Researcher: The binder covers the N-terminal stretch of the target and one face of a nearby helix. The target is a bacterial GAF domain-containing protein, possibly just one domain of it, and the binder is a 69-residue minibinder.

Target sequence: MTETLVLPETSDRATRYHALIPQIQALLQDEDDLIASLANTAAGLFQGLNVLWAGFYLVKHGGLVLGPFQGPIACTRIKLGDGVCGQSWAQRKTIIVDDVDDFPGHIACSAASKSEIVVPIIKQNQVVGVLDIDSIQPKNFSDIDRVALEDLSRILSTKF

Starting binder: VTFADLDKMNSAQNQAFLQRMFARVAELSKMGGKAAKQTEEAATLLSRASPLVIKHLKEERRARGEIPQ

Predicted structure:
């Protein structure tokens, strides 16, 4: 995949998303399998945003279970309301954390993470999973990321 | 450049076009609100042209036998 995405070397985040999201969407167009779809999406986001970790947690049996991802080894289970992922699930809202050390109840699955965005994937008014992205840079995520990644989560919801 | 013209590009032409659009959107963004309409138009064209990269990828993989027709 790394040899196939065409992204700007240096550019503002909005320009990067204008290239990245449509390429991921096109990659998913003919894929009906959830796990394959999430795996390629994680790879595209990981490489395209140059982040520490990009991946998914899936709602299973009343908890979040680690899905496809790129990056360091992660926590495998997260309870409702626990950490950024569990709070995004409970609140049904995107959460942007500028500094993980300032987030009450942060679960440090990777010590290198400094900032994080978690986007719930919602199908038929139920959270079916969350998209989680971590960076070694503080304040790496903003409303630009929220808008673009929420659009992506709507596309991904059709794969559930 | 029209959307029909984009469909006629080969992989190398598509990539060269995208690099020009990256530069154009970046330049227009520095102009702020005075170029807001041109920035939106360029971003739209970029969003329409970017997926063709994946079309060319899939064509190459099919030619190599890595995915089915």
């Amino acid at each position: 995949m790394t040899e196939t995405l065409v992204l700007p070397e240096t550019s503002d985040r909005a320009t990067r998303y204008h290239a990245l999201i449509p390429q991921i969407q096109a990659l998913l167009q003919d894929e009906d399998d959830l796990i394959a779809s999430l795996a390629n999406t994680a790879a595209g986001l990981f490489q395209g945003l140059n982040v520490l970790w990009a991946g998914f947690y899936l709602v299973k049996h009343g908890g979040l279970v680690l899905g496809p991802f790129q990056g360091p080894i992660a926590c495998t289970r997260i309870k409702l309301g626990d950490g950024v992922c569990g709070q995004s699930w409970a609140q049904r809202k995107t959460i942007i954390v500028d500094d993980v050390d300032d987030f009450p109840g942060h679960i440090a699955c990777s010590a290198a993470s400094k900032s994080e965005i978690v986007v719930p994937i919602i199908k038929q008014n139920q959270v079916v999973g969350v998209l989680d992205i971590d960076s070694i840079q503080p304040k790496n995520f903003s409303d630009i990321d929220r808008v673009a990644l929420e659009d992506l989560s709507r596309i991904l919801s059709t794969k559930f | 450049v029209t959307f029909a013209d984009l469909d006629k590009m080969n992989s190398a032409q598509n990539q060269a076009f995208l690099q020009r659009m990256f530069a154009r959107v970046a330049e227009l963004s520095k102009m702020g609100g005075k170029a807001a309409k041109q920035t939106e138009e360029a971003a739209t064209l970029l969003s329409r042209a970017s997926p063709l990269v994946i079309k060319h990828l899939k064509e190459e993989r099919r030619a190599r036998g890595e995915i089915p027709q």

How do they meet?

Modeller: Structures and outcomes here are computed, not measured, and binding changes reflect how a model rates each variant's interface. The binder's second helix lies against target V6, L7, P8, T15 and A19. Its third runs along the target helix from H18 to L27 and also reaches T4, V6 and D30. Each trial mutates the best design so far, the template, and is compared with it.

Researcher: Binder S50, in the third helix, rests against target A19 and Q23. What does S50G do?

Modeller: Predicted affinity is far lower, and the binder cannot be placed reliably. Glycine probably both removes a snug contact and loosens the helix.

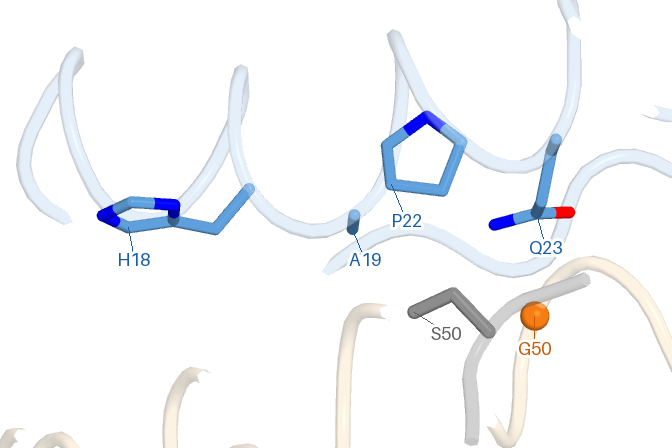
S50G near target H18, A19, P22 and Q23, with the old side chain in gray, the new residue in orange and target residues in blue. The close-ups each come from a single predicted structure, whose polar contacts are dashed; the text counts only contacts that most of the models share.

Researcher: A turn earlier, binder L46 leans on target H18. What about L46H?

Modeller: It comes out far behind in the prediction, with no dependable pose. A rigid, more polar ring may be a poor substitute for leucine's nonpolar surface.

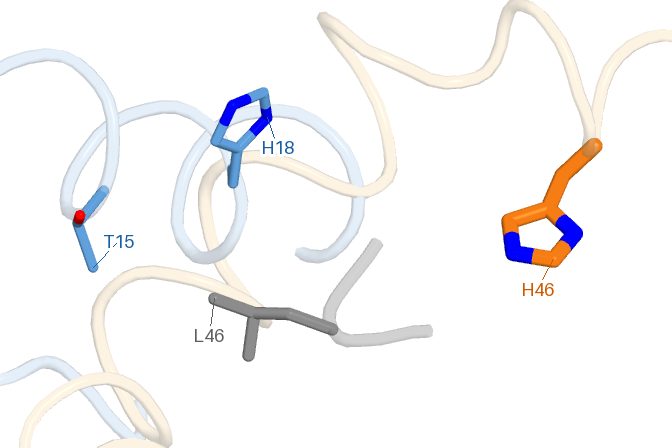
L46H laid onto the template's pose, with target T15 and H18.

Researcher: Further along that helix, L57 touches target T4. How does L57F fare?

Modeller: It is computed to be unfavorable. The binder's placement becomes uncertain, so I can only suggest that a bulky ring fits poorly beside the target's N-terminal stretch.

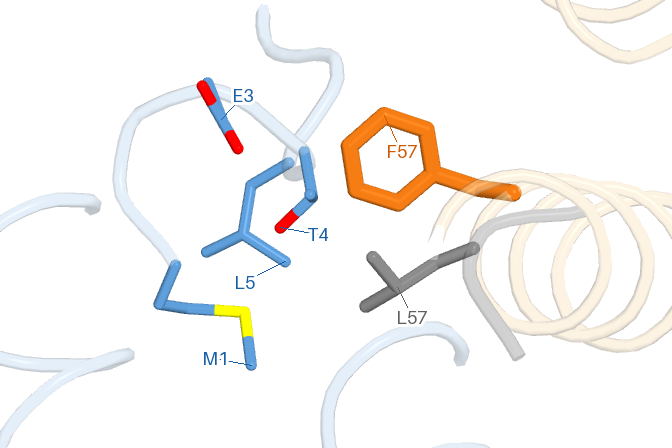
L57F laid onto the template's pose, with target M1, E3, T4 and L5.

Researcher: F22, in the binder's second helix, contacts target V6, L7, P8 and A19. What happens with F22I?

Modeller: The mutation is predicted to be very harmful, and no clear binding arrangement emerges. The shorter, branched isoleucine probably cannot bridge the target's loop and helix as the ring does.

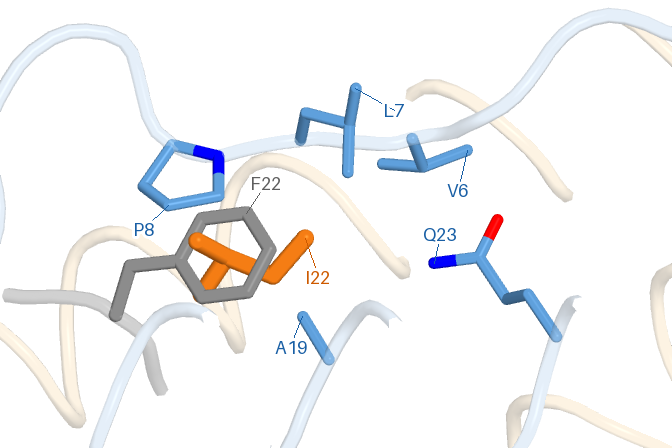
F22I with target V6, L7, P8, A19 and Q23.

Researcher: On the binder's third helix, I54 sits against target Q23, A26 and L27. And I54M?

Modeller: Predicted affinity is lower, and the pose is too uncertain to read contacts from. Methionine is still nonpolar, but its flexible chain may fill this patch less neatly.

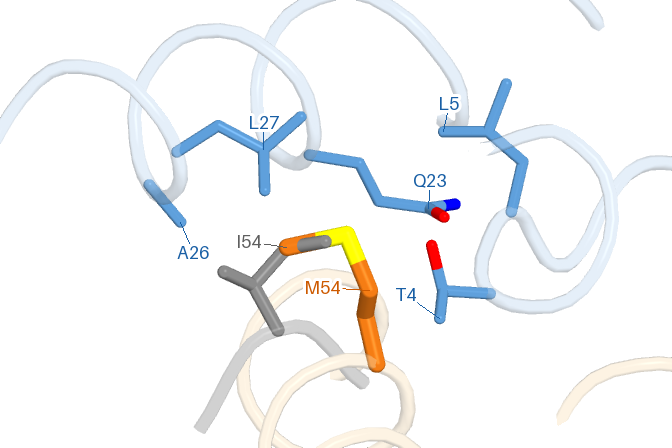
I54M with target T4, L5, Q23, A26 and L27.

Researcher: What about I54K, at that same patch?

Modeller: That is computed to be strongly unfavorable, again without a trustworthy pose. Lysine would likely bring a charge against nonpolar target A26 and L27, where shedding its surrounding water is costly.

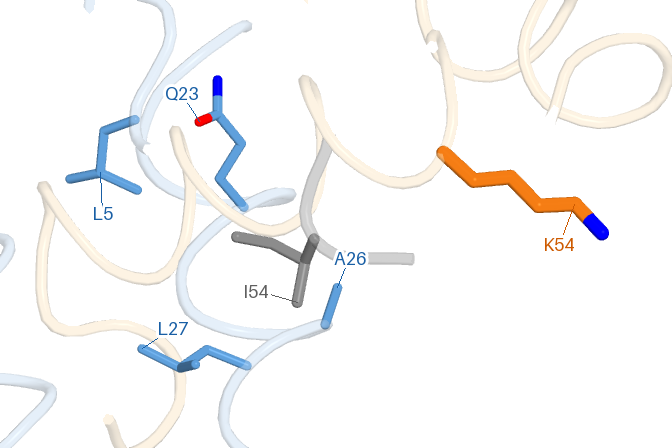
I54K laid onto the template's pose, with target L5, Q23, A26 and L27.

Researcher: Binder S47, also in the third helix, only grazes target H18 and P22. What does S47Y do?

Modeller: It falls behind in the prediction, and the binder's position is unresolved. There may be too little room for tyrosine so close to the target helix.

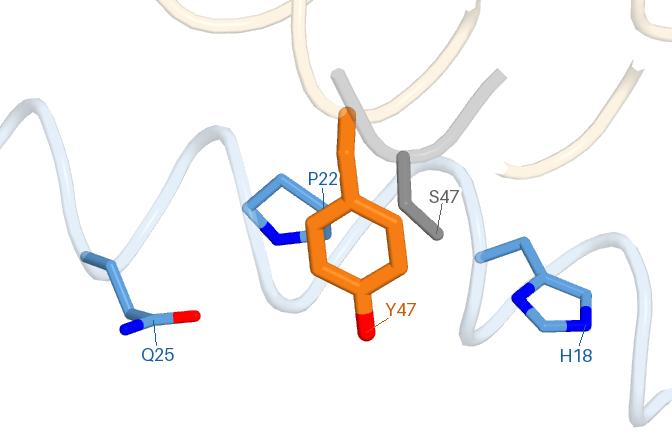
S47Y with target H18, P22 and Q25.

Researcher: Back at binder L57, which touches target T4, how does L57Q fare?

Modeller: Predicted affinity is much higher, and this becomes the template. Q57 lies against target E3 and hydrogen-bonds to the backbone of T4. Elsewhere, binder S47 gains a hydrogen bond to target H18, and binder I54 reaches target E3 and L5. An exposed loop backbone offers polar partners, which probably suits an amide better than leucine or phenylalanine.

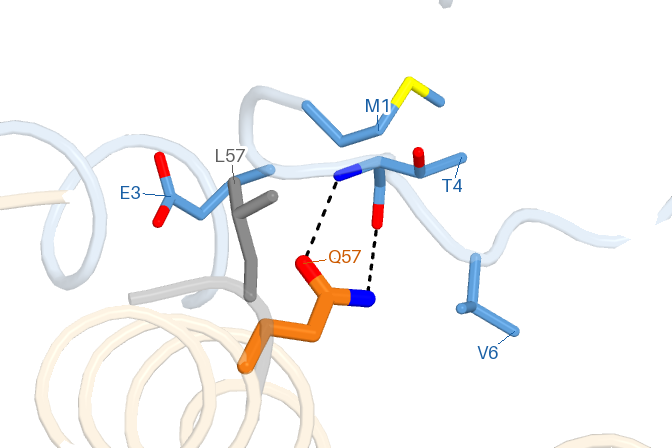
L57Q with target M1, E3, T4 and V6.

Researcher: Binder F22 spans target V6, L7, P8 and A19. What about F22Q?

Modeller: The predicted effect is strongly negative. Q22 hydrogen-bonds to the backbone of target V6 and still touches L7 and P8, but loses A19, while binder I54 loses target L5. The new bond apparently cannot replace the ring's broad packing.

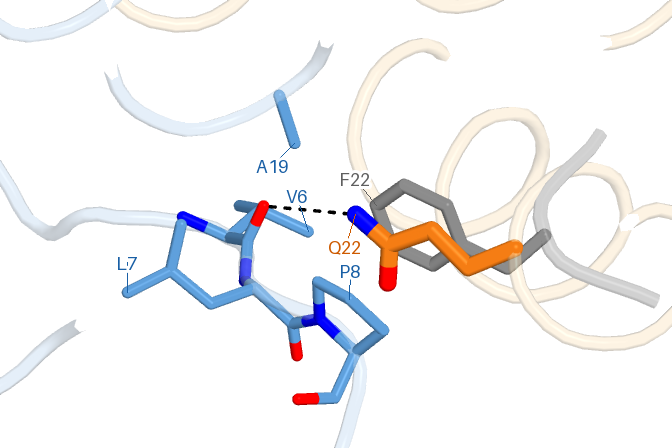
F22Q with target V6, L7, P8 and A19.

Researcher: What if binder L46, against target H18, is mutated by L46P?

Modeller: Predicted affinity is far lower, with no reliable placement. Proline lacks the backbone hydrogen that helical bonding needs, so it probably distorts the third helix.

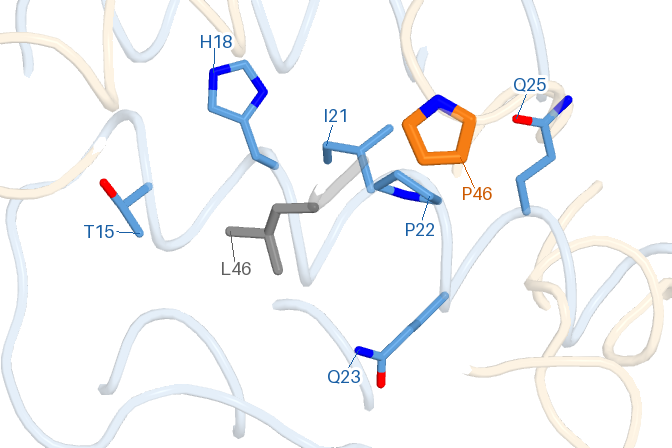
L46P laid onto the template's pose, with target T15, H18, I21, P22, Q23 and Q25.

Researcher: And L46R, at the same contact with target H18?

Modeller: It is predicted to be harmful. R46 only brushes target T15 and H18. Binder Q19 picks up target V6, but binder V25 loses target T15, and binder A43 and S47 lose their contacts with target H18. The long, charged side chain may unsettle the packing around it.

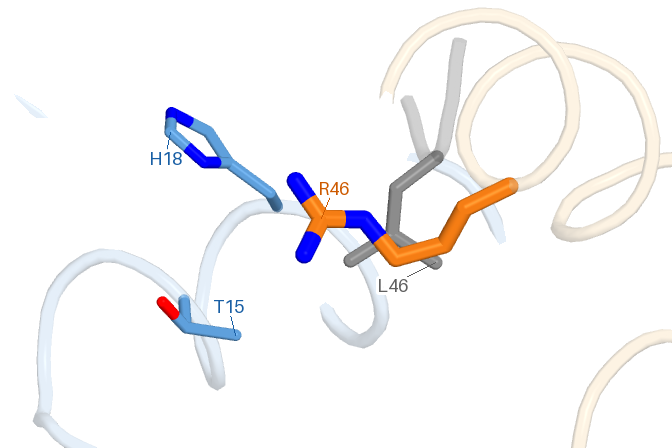
L46R with target T15 and H18.

Researcher: How about F22W, where the binder's phenylalanine meets target V6, L7, P8 and A19?

Modeller: It comes out far behind in the prediction and gives no convincing pose. Tryptophan is aromatic too, but its double ring is probably too large for the space.

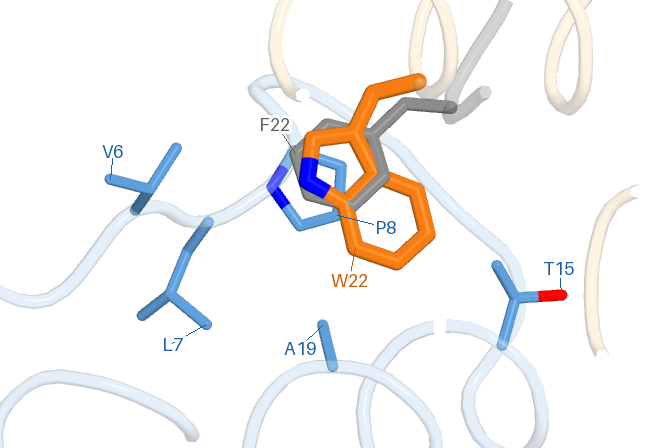
F22W with target V6, L7, P8, T15 and A19.

Researcher: In the template's third helix, K58 touches target E3 and L27 and hydrogen-bonds to the backbones of A26 and L27. What does K58G do?

Modeller: The predicted effect is negative. G58 keeps only a faint contact with target E3. Lysine's amine likely suits the exposed carbonyls at the end of the target helix, and glycine may also weaken the binder's own helix.

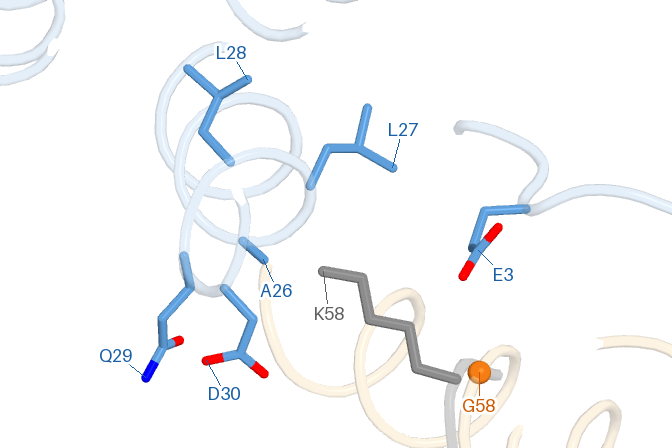
K58G with target E3, A26, L27, L28, Q29 and D30.

Researcher: Binder P51, in the same helix, contacts target P22. What happens with P51F?

Modeller: It is computed to be strongly favorable and joins L57Q in the template. F51 covers target P22, Q25 and A26. Binder L46 gains target A19, binder S50 gains target P22, and binder S47 shifts its hydrogen bond to the backbone of target H18, though binder K58 no longer rests on target L27. Both the broader side chain and the removal of a helical proline may contribute, and this trial cannot separate them.

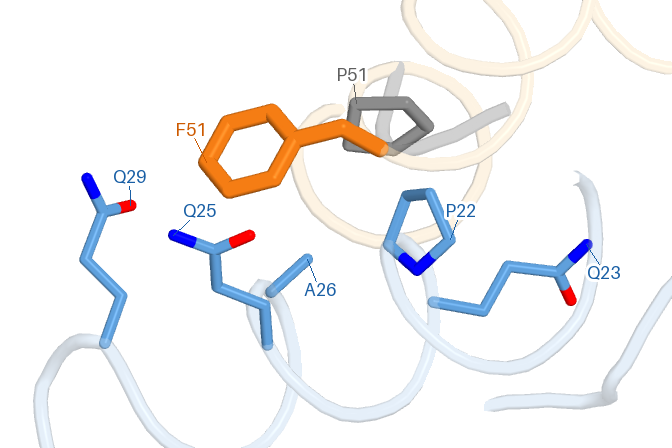
P51F with target P22, Q23, Q25, A26 and Q29.

Researcher: Binder L46 now touches target H18 and A19. What about L46Q?

Modeller: Predicted affinity is lower. Q46 trades that packing for a hydrogen bond to the backbone of target T15, and binder S47 loses its bond to target H18. As with the other replacements here, leucine's shape and nonpolar character seem to be missed.

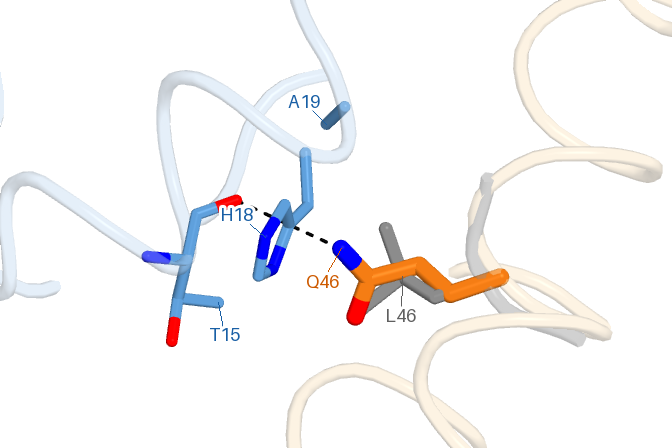
L46Q with target T15, H18 and A19.

Researcher: Q19, in the binder's second helix, just skims target V6. How does Q19R fare?

Modeller: It is predicted to be harmless but brings no gain, so the template stays. R19 makes no lasting contact with the target, which suggests a peripheral position.

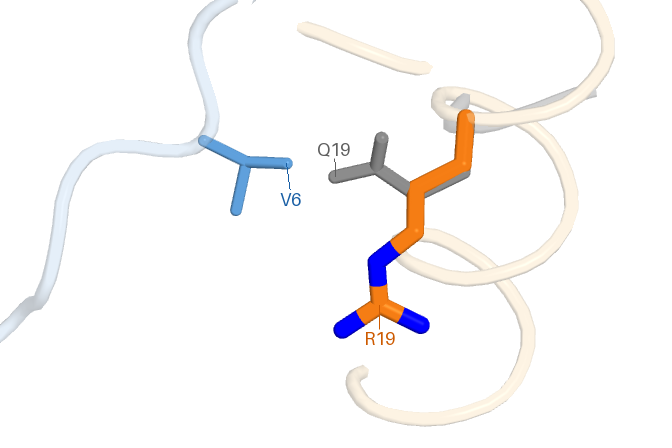
Q19R with target V6.

Researcher: A43, in the binder's third helix, sits against target H18. What does A43L do?

Modeller: It comes out ahead in the prediction and is carried forward. L43 keeps target H18 and also reaches T15, so the longer nonpolar side chain probably fills space that alanine leaves open.

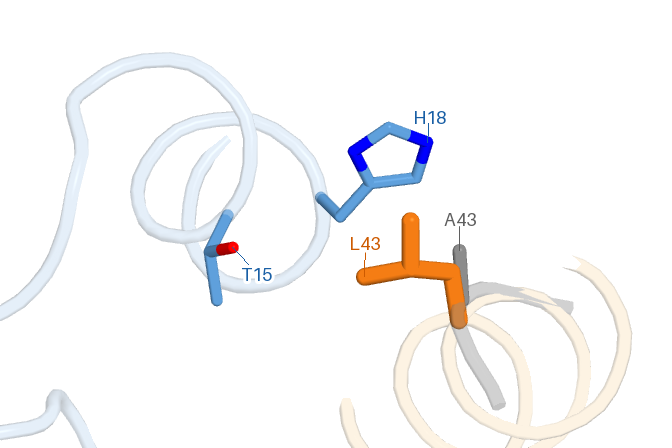
A43L with target T15 and H18.

Researcher: Returning to binder F22 and its contacts with target V6, L7, P8 and A19, what about F22Y?

Modeller: Predicted affinity is about the same, and the template keeps phenylalanine. Y22 retains those contacts and adds a hydrogen bond to the backbone of target V6, while binder E66 loses its bond to target M1. Given the results for isoleucine, glutamine and tryptophan, a single six-membered aromatic ring seems to be what fits.

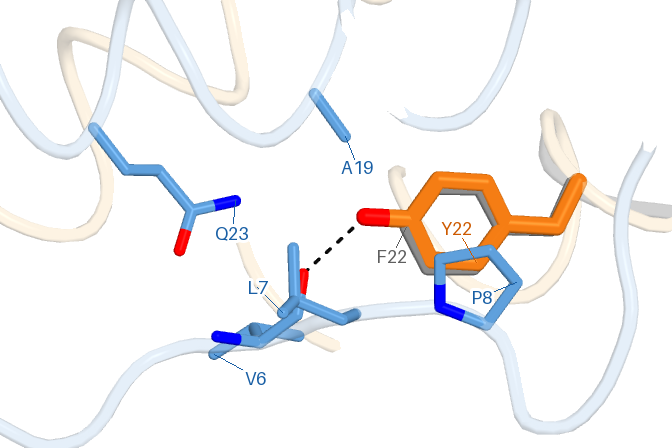
F22Y with target V6, L7, P8, A19 and Q23.

Researcher: E66, in a binder loop, hydrogen-bonds to the backbone of target M1. What happens with E66S?

Modeller: The predicted effect is neutral, and the mutation is not kept. S66 has no consistent target contact. Binder R61 loses target M1 and T2, while binder K58 gains a hydrogen bond to the backbone of target L27. Contacts at the very tip of the target chain may matter little, or the changes may offset each other.

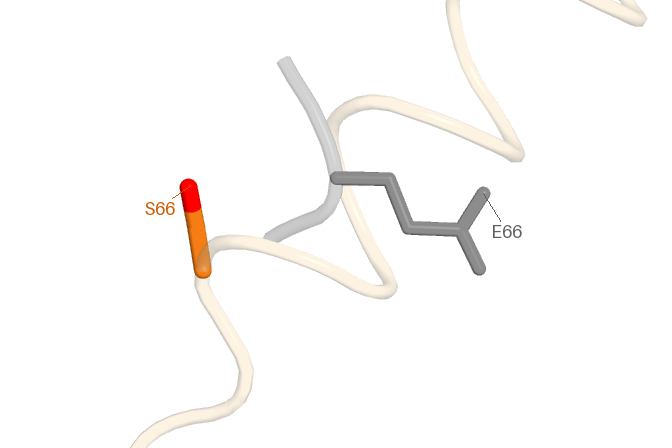
E66S with the template laid onto the new pose and no target residue close enough to be drawn.

Researcher: Which design is best overall?

Modeller: The one carrying A43L/P51F/L57Q, whose predicted affinity is far higher than the start's and whose interface is modelled with confidence.

Its sequence: VTFADLDKMNSAQNQAFLQRMFARVAELSKMGGKAAKQTEEALTLLSRASFLVIKHQKEERRARGEIPQ

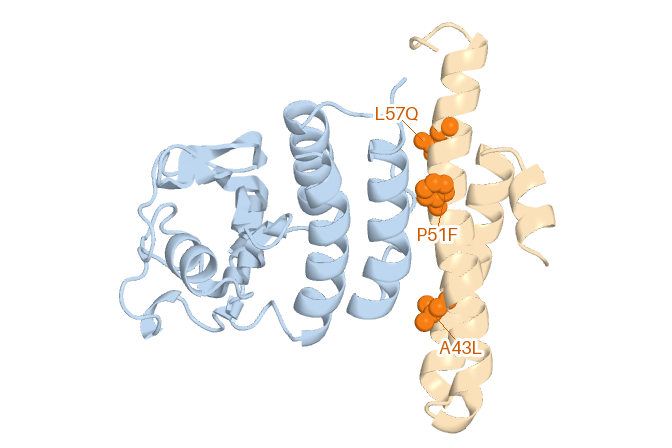
The whole final complex, with the target in pale blue, the binder in pale orange and the A43L/P51F/L57Q side chains as orange spheres.

Researcher: So what does this target want from a binder?

Modeller: The predictions favor a largely nonpolar face along the target helix: binder L43 and L46 over target T15, H18 and A19, binder F51 over target P22, Q25 and A26, and binder I54 reaching from target A26 and L27 across to L5. Binder position 22 does best with phenylalanine or tyrosine, bridging the target's loop and helix. Small serines suit the close approach at binder positions 47 and 50. Toward the edge, the predictions favor polar side chains that bond to the target's backbone, with binder Q57 at target T4 and binder K58 at target A26 and Q29. Binder positions 19 and 66 tolerate the one replacement tried at each.

On the binder, the predictions argue against glycine at 50 or 58, proline or polar residues at 46, lysine or methionine at 54, tyrosine at 47, phenylalanine at 57, and isoleucine, glutamine or tryptophan at 22. They favor a new hydrogen bond at the edge of the interface, but not one gained at the cost of central packing.